# Reading a minibinder interface on a phage tail fiber

An arginine stood in a loop of our target, a Pseudomonas phage tail fiber protein, offering a long flank to lean against and a charged tip for hydrogen bonds. Facing it was a 64-residue minibinder. Every structure and outcome here came from a model's prediction, not from an experiment.

The target: MSAAVTLDSLTYYLSNQAIASRPTAWTVSLHSAAPGVDGIANELAYSGYARRAVVFDFDDSAPAAPFASNTADLTFPAPGTDQTVTHVVVWGGSVPLVIQALRDPKTLPAGVDAILAAGELIIGGTN

The starting binder: QPKRAYLYSERFYDAIERALRDGNERLRERFRRRLRERFGSNPDAMREAARRGELPPIALRLFQ

The predicted pose of the binder on its target:
Amino acid sequence: MSAAVTLDSLTYYLSNQAIASRPTAWTVSLHSAAPGVDGIANELAYSGYARRAVVFDFDDSAPAAPFASNTADLTFPAPGTDQTVTHVVVWGGSVPLVIQALRDPKTLPAGVDAILAAGELIIGGTN
Amino acid sequence: QPKRAYLYSERFYDAIERALRDGNERLRERFRRRLRERFGSNPDAMREAARRGELPPIALRLFQ
């Protein structure tokens, strides 16, 4: 969870102060190196790149470790030049919610679409 | 030459490892369902995808 989500959680559960309204739309960005605390650094910028809308469903099969995952493939159109992806960020509106590293840096070759396959972008699921 | 570059977060690996380690059949079947949507019930397609780096090899263990 991002620093922004952590602050909202502490505010919501441990004080009488209001937090910001819940997001109404979610997107995913791709990054060539660590995005930083605010999720902004190192976002890809190739021609045709844009963040992709995501819809989550939820799984509580392990009640101590519920998780969300994407319901459909997220397709980033092929770049014109080779790119490297090391991290993804999930956004709620303009707020970075989750920053995740890939297991391994992935080369995104020119002419090849990048895919986050359905069910494979996992949020939560760790206690 | 791969036609698509598949991106896997370390959270996906962790979730599969947990499903395998804990013996949680409901969670295993949820992951199996997603993989069947992508590959059909074709184990050779999944093995070939893993060999090409298009599927994490640990995912094959869901089907033994």

That arginine was the target's R103. The binder's strand paired with the target's backbone at D113 and I115, its first helix lay across R103 and I122, and its second helix brought arginines to the target's D57, D59 and E120. Each mutant was built on the best design so far and compared with it.

## R4W/R26N

R4W/R26N was predicted to leave a poorer binder. The binder's loop residue R4 had rested on target I115, and its helical R26 on target S61. The mutant could not be placed reliably, so neither mutation could be singled out.

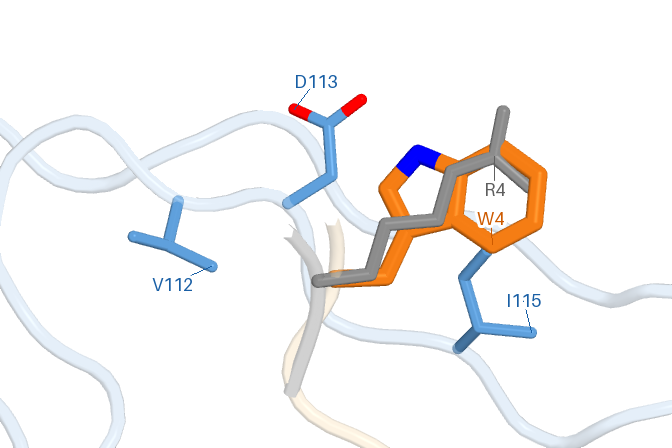
R4W near target V112, D113 and I115, with the old side chain gray, the new one orange and target residues blue. Only one of the repeated predictions is pictured each time, with dashes for its possible hydrogen bonds; the description keeps to bonds found in a majority of the models.

## L7R/R11K/R18K

For L7R/R11K/R18K, we expected weaker binding. No dependable complex emerged. The binder's strand residue L7 had nestled among target L30, L102, A114 and L116, a greasy place that probably suited a charge badly, though the lysines in the first helix may also have contributed.

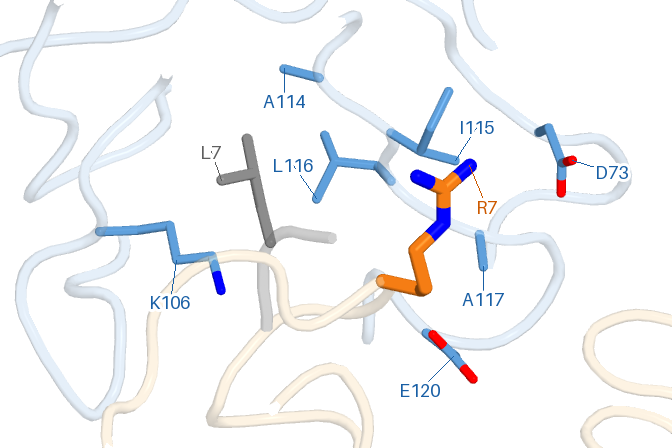
L7R, laid onto the earlier design's pose, near target K106, A114 and L116.

## E10Q

Following E10Q, predicted binding was greatly enhanced. At the start of the binder's first helix, glutamine kept the backbone bond to target A101 and the packing against R103, and added a hydrogen bond to R103. The glutamate had made no salt bridge there, so a neutral amide perhaps fitted better. We carried E10Q forward.

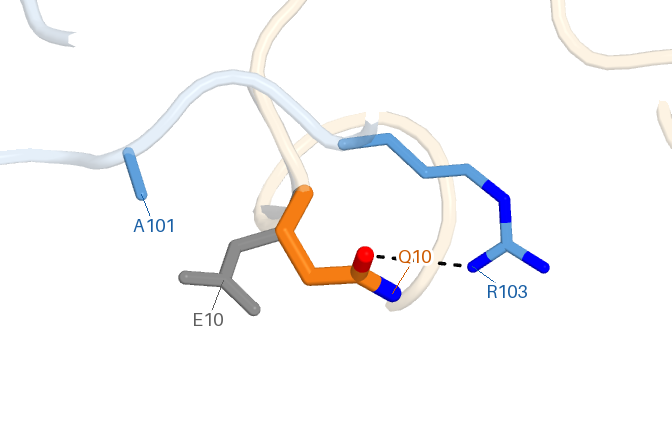
E10Q beside target A101 and R103.

## K3Y/A5S/R30M

K3Y/A5S/R30M was predicted to make a far poorer binder. The binder's K3 and A5 had made backbone bonds along the target strand, while R30 had formed salt bridges with target D57 and D59. With no trustworthy pose, we could not tell which change mattered.

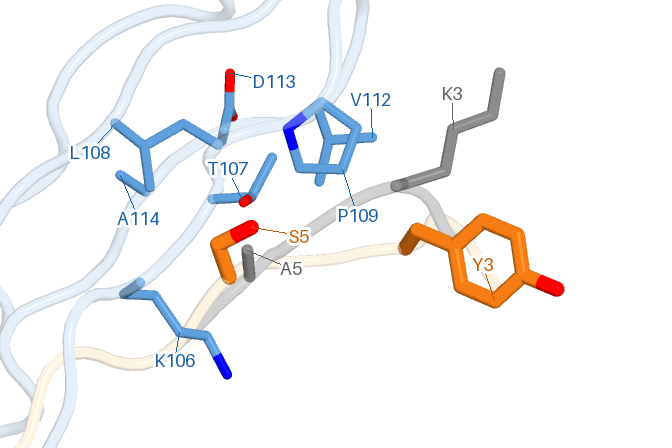
K3Y and A5S near target P109, V112 and D113.

## R30W

For R30W alone, we expected much weaker binding. The model found no convincing placement. Tryptophan could not replace this second-helix arginine's salt bridges to target D57 and D59, a plausible cost in this particular background.

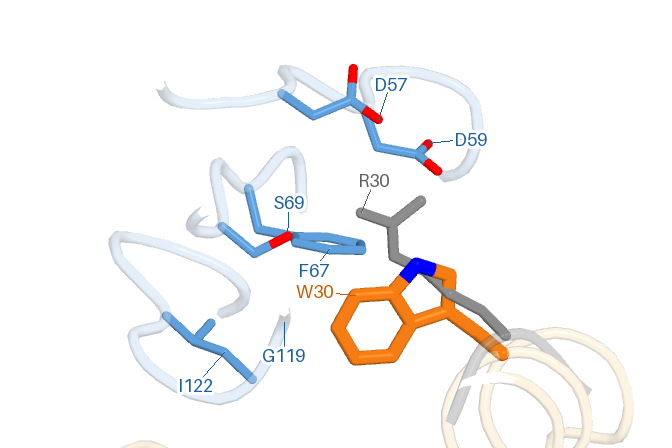
R30W among target D57, D59, F67 and S69.

## F12Y/A15M

Following F12Y/A15M, modelled binding was enhanced. In the binder's first helix, Y12 lay against target E120 and I122, as phenylalanine had. A15 had reached only I122, whereas methionine extended to F67 and G125 too. Fuller coverage of that hydrophobic patch seemed the likely reason, although neither mutation was tried alone. We kept both.

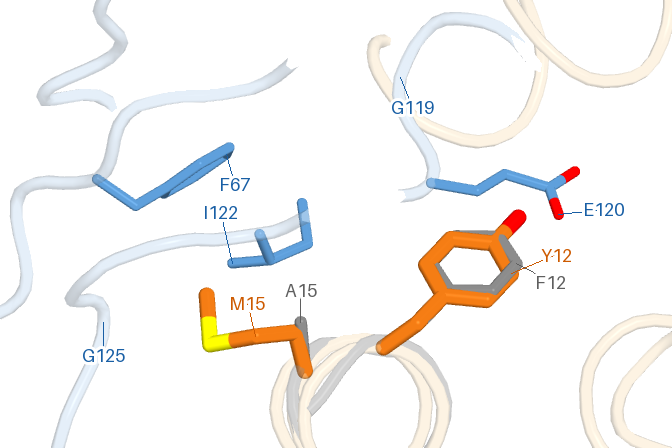
F12Y and A15M near target F67, E120, I122 and G125.

## R4K/Y13I/E54Y

R4K/Y13I/E54Y left predicted binding about unchanged. The binder's K4 still leaned on target I115, and I13 on R103. Its loop residue 54 lost a salt bridge to target K106 and Q10 let go of R103, while M15 gained target T126, so losses and gains may have balanced. We did not adopt it.

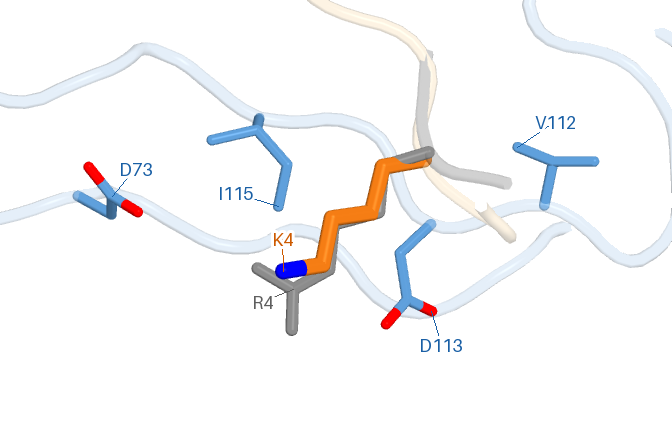
R4K near target D113 and I115.

## Y13F/R18K/E54R

For Y13F/R18K/E54R, we expected far weaker binding. The binder's F13 stayed on target R103, and K18 reached target N127. But R54 put a positive charge where glutamate had paired with target K106, and the binder's R30 lost its bridge to D57. Poorer electrostatics was one possible explanation.

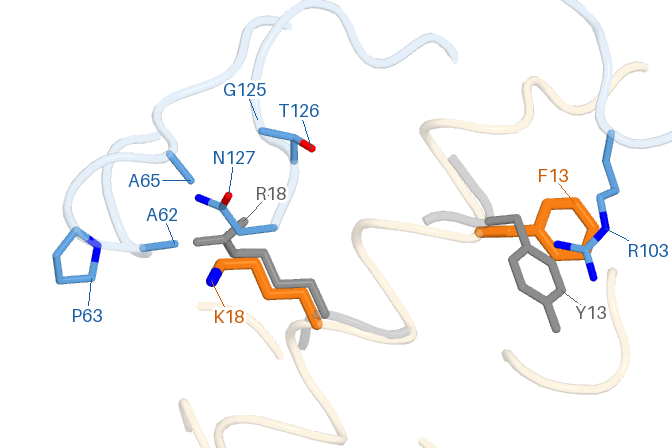
Y13F and R18K with target R103, T126 and N127.

## Y6F/Q10Y

Following Y6F/Q10Y, computed binding was sharply reduced. On the binder's strand, F6 preserved the packing on target I115 and A117. Y10 still lay against target R103 and gained a backbone bond to Q100, but lacked glutamine's hydrogen bond to R103. That made position 10 the likelier cause.

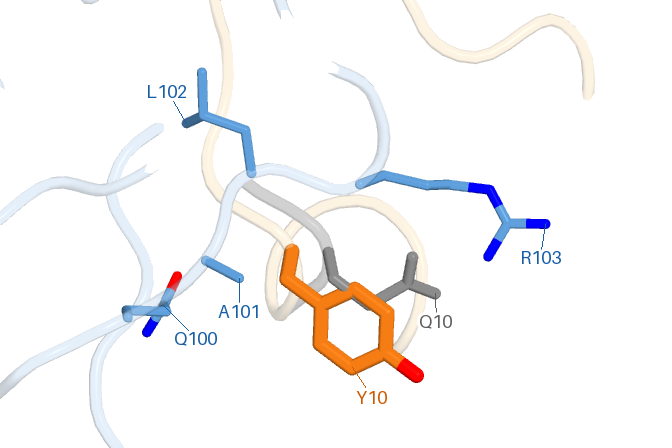
Q10Y beside target Q100, A101 and R103.

## L7M/Y13L/R26Q

L7M/Y13L/R26Q was predicted to give a poorer binder. The binder's M7 stayed in the hydrophobic pocket, trading target L108 for V85 and L102, while L13 and Q26 kept their predecessors' partners. However, binder Q10 lost its backbone bond to target A101, suggesting an unhelpful shift of the neighboring segment.

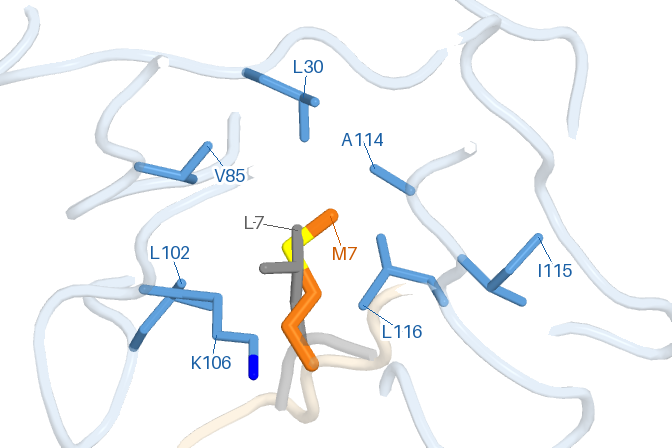
M7, introduced by L7M, among target L30, V85, L102 and L116.

## Y6P/Y12F/Y13L

For Y6P/Y12F/Y13L, we expected much weaker binding. The mutant's position on the target was unresolved. Phenylalanine at binder position 12 and leucine at 13 had both appeared in well-placed complexes, so suspicion fell on proline, which lacks an amide hydrogen and could distort the binder's pairing strand.

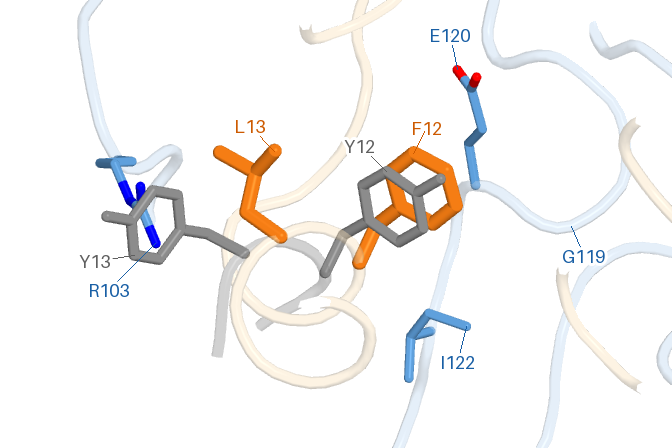
Y12F and Y13L near target R103, E120 and I122.

## Y12V/Y13R/R34E

Following Y12V/Y13R/R34E, predicted binding fell steeply. No reliable arrangement was found. Valine removed the binder's ring from target I122, R13 set a positive charge by target R103, and E34 turned a salt-bridge partner of target D57 into a like charge. Any of these might have hurt.

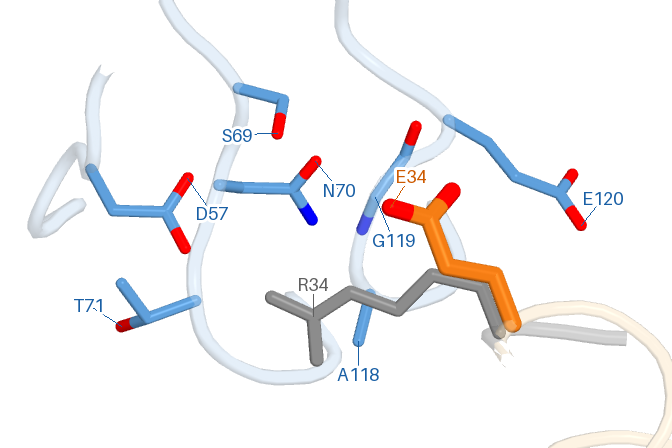
R34E, laid onto the earlier design's pose, near target D57, A118 and G119.

## D22E

D22E was predicted to leave a far poorer binder. Neither residue, in the loop between the binder's first two helices, held a steady contact with the target. Elsewhere, the binder's R52 and E54 lost touch with target K106, but the contacts did not explain so large a drop.

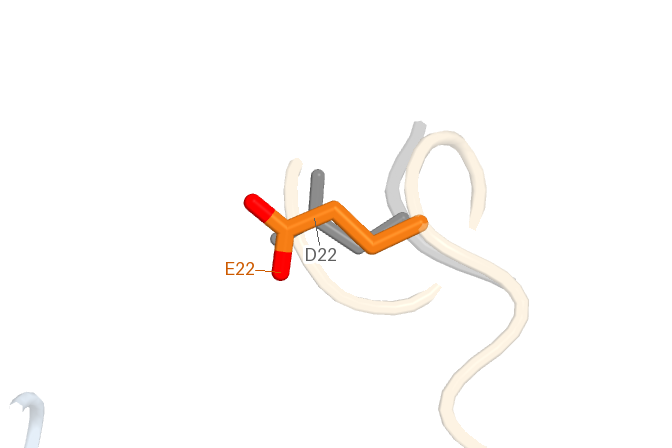
D22E, with no target residue close enough to be drawn.

## Y8H/S9T/R30W

For Y8H/S9T/R30W, we expected stronger binding. In the loop after the binder's strand, H8 swapped tyrosine's packing on target R103 for a backbone bond to it, and hydrogen-bonded to target E120. T9 only grazed the surface, losing serine's bond to target Q100. W30 gave up its predecessor's salt bridges but hydrogen-bonded to target D59 and spread over F67, S69, G119 and I122.

Recall that R30W alone had fared badly. It now had Y12 and M15 nearby, as well as H8 and T9, so its value apparently depended on its company. We carried all three mutations forward.

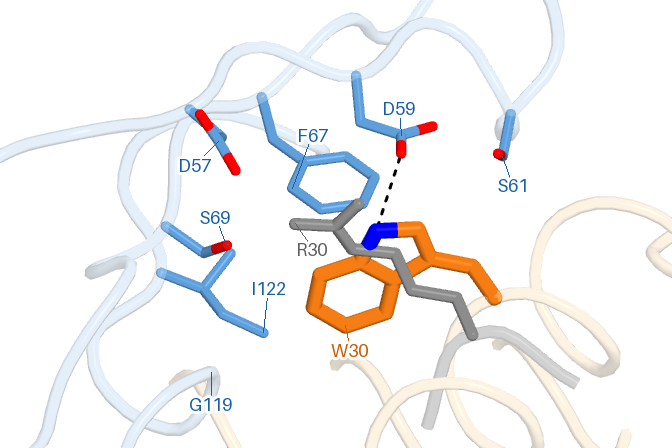
R30W against target D59, F67, S69 and I122.

## Y6D/Y12G/E54K

Following Y6D/Y12G/E54K, modelled binding was greatly reduced. The mutant had no credible docked position. The binder lost the rings that had covered target I115 and I122, and glycine may also have loosened its first helix. The charge reversal at 54 could not be judged separately.

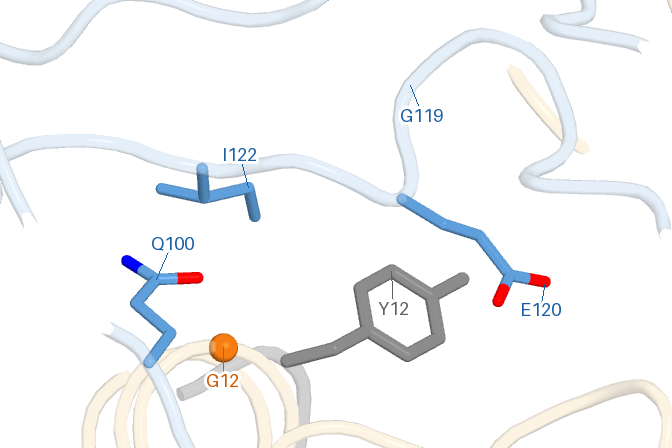
Y12G, laid onto the earlier design's pose, near target E120 and I122.

## R26I

R26I was predicted to leave binding essentially unchanged. Isoleucine in the binder's second helix rested on target S61 as arginine had, suggesting that this contact needed no charge. The binder's R34 lost its bridge to target D57 at no evident cost. We retained R26.

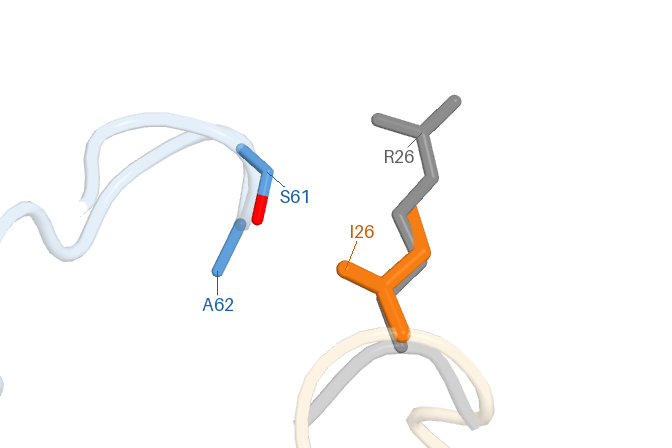
R26I beside target S61 and A62.

## R33K/R34M

For R33K/R34M, we expected binding on par with the best design so far. The binder's second helix lost its salt bridges to target D57 and D59: K33 found no lasting partner, and M34 merely brushed target A118 and G119. With W30 present, those bridges seemed dispensable. We kept the arginines.

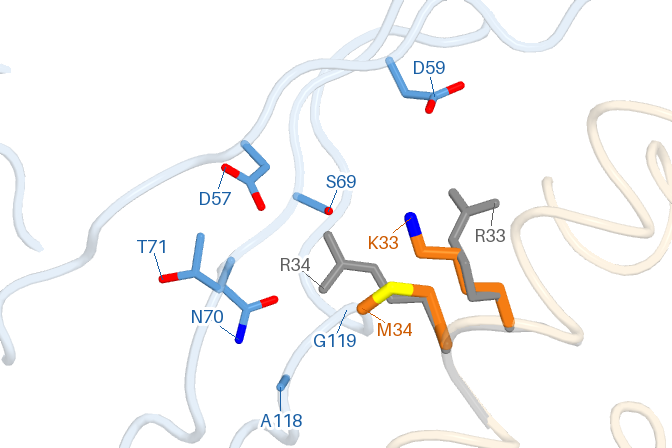
R33K and R34M near target D57, D59, A118 and G119.

## The design and what the target asked of it

The best design overall carried Y8H/S9T/E10Q/F12Y/A15M/R30W. It was predicted to bind far better than the start, with a confidently modelled interface.

Its sequence: QPKRAYLHTQRYYDMIERALRDGNERLREWFRRRLRERFGSNPDAMREAARRGELPPIALRLFQ

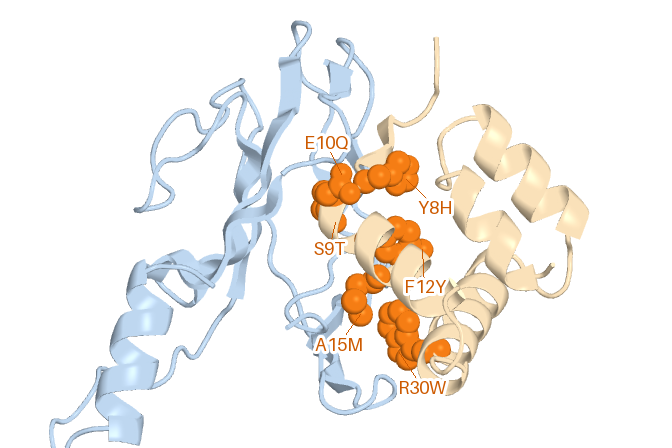
The whole final complex, target pale blue and binder pale orange, with side chains that differ from the start as orange spheres.

The predictions favored a binder strand paired with target D113 and I115, with an aromatic residue at binder position 6 and leucine at 7 in the hydrophobic pocket. At target R103 they favored glutamine at binder position 10, the one gain traced to a single mutation. Around target F67 and I122 they favored broad packing from a ring at binder position 12, methionine at 15 and tryptophan at 30. That tryptophan paid off only in company, alongside T9 and an H8 bonded to target E120.

Binder positions 26, 33 and 34 tolerated the substitutions tried in the final background. The predictions argued against proline or charge in the strand, small residues at 12, and like charges facing the target's, although those lessons came from combined mutations. Even a conservative change away from the interface, D22E, carried a large predicted cost.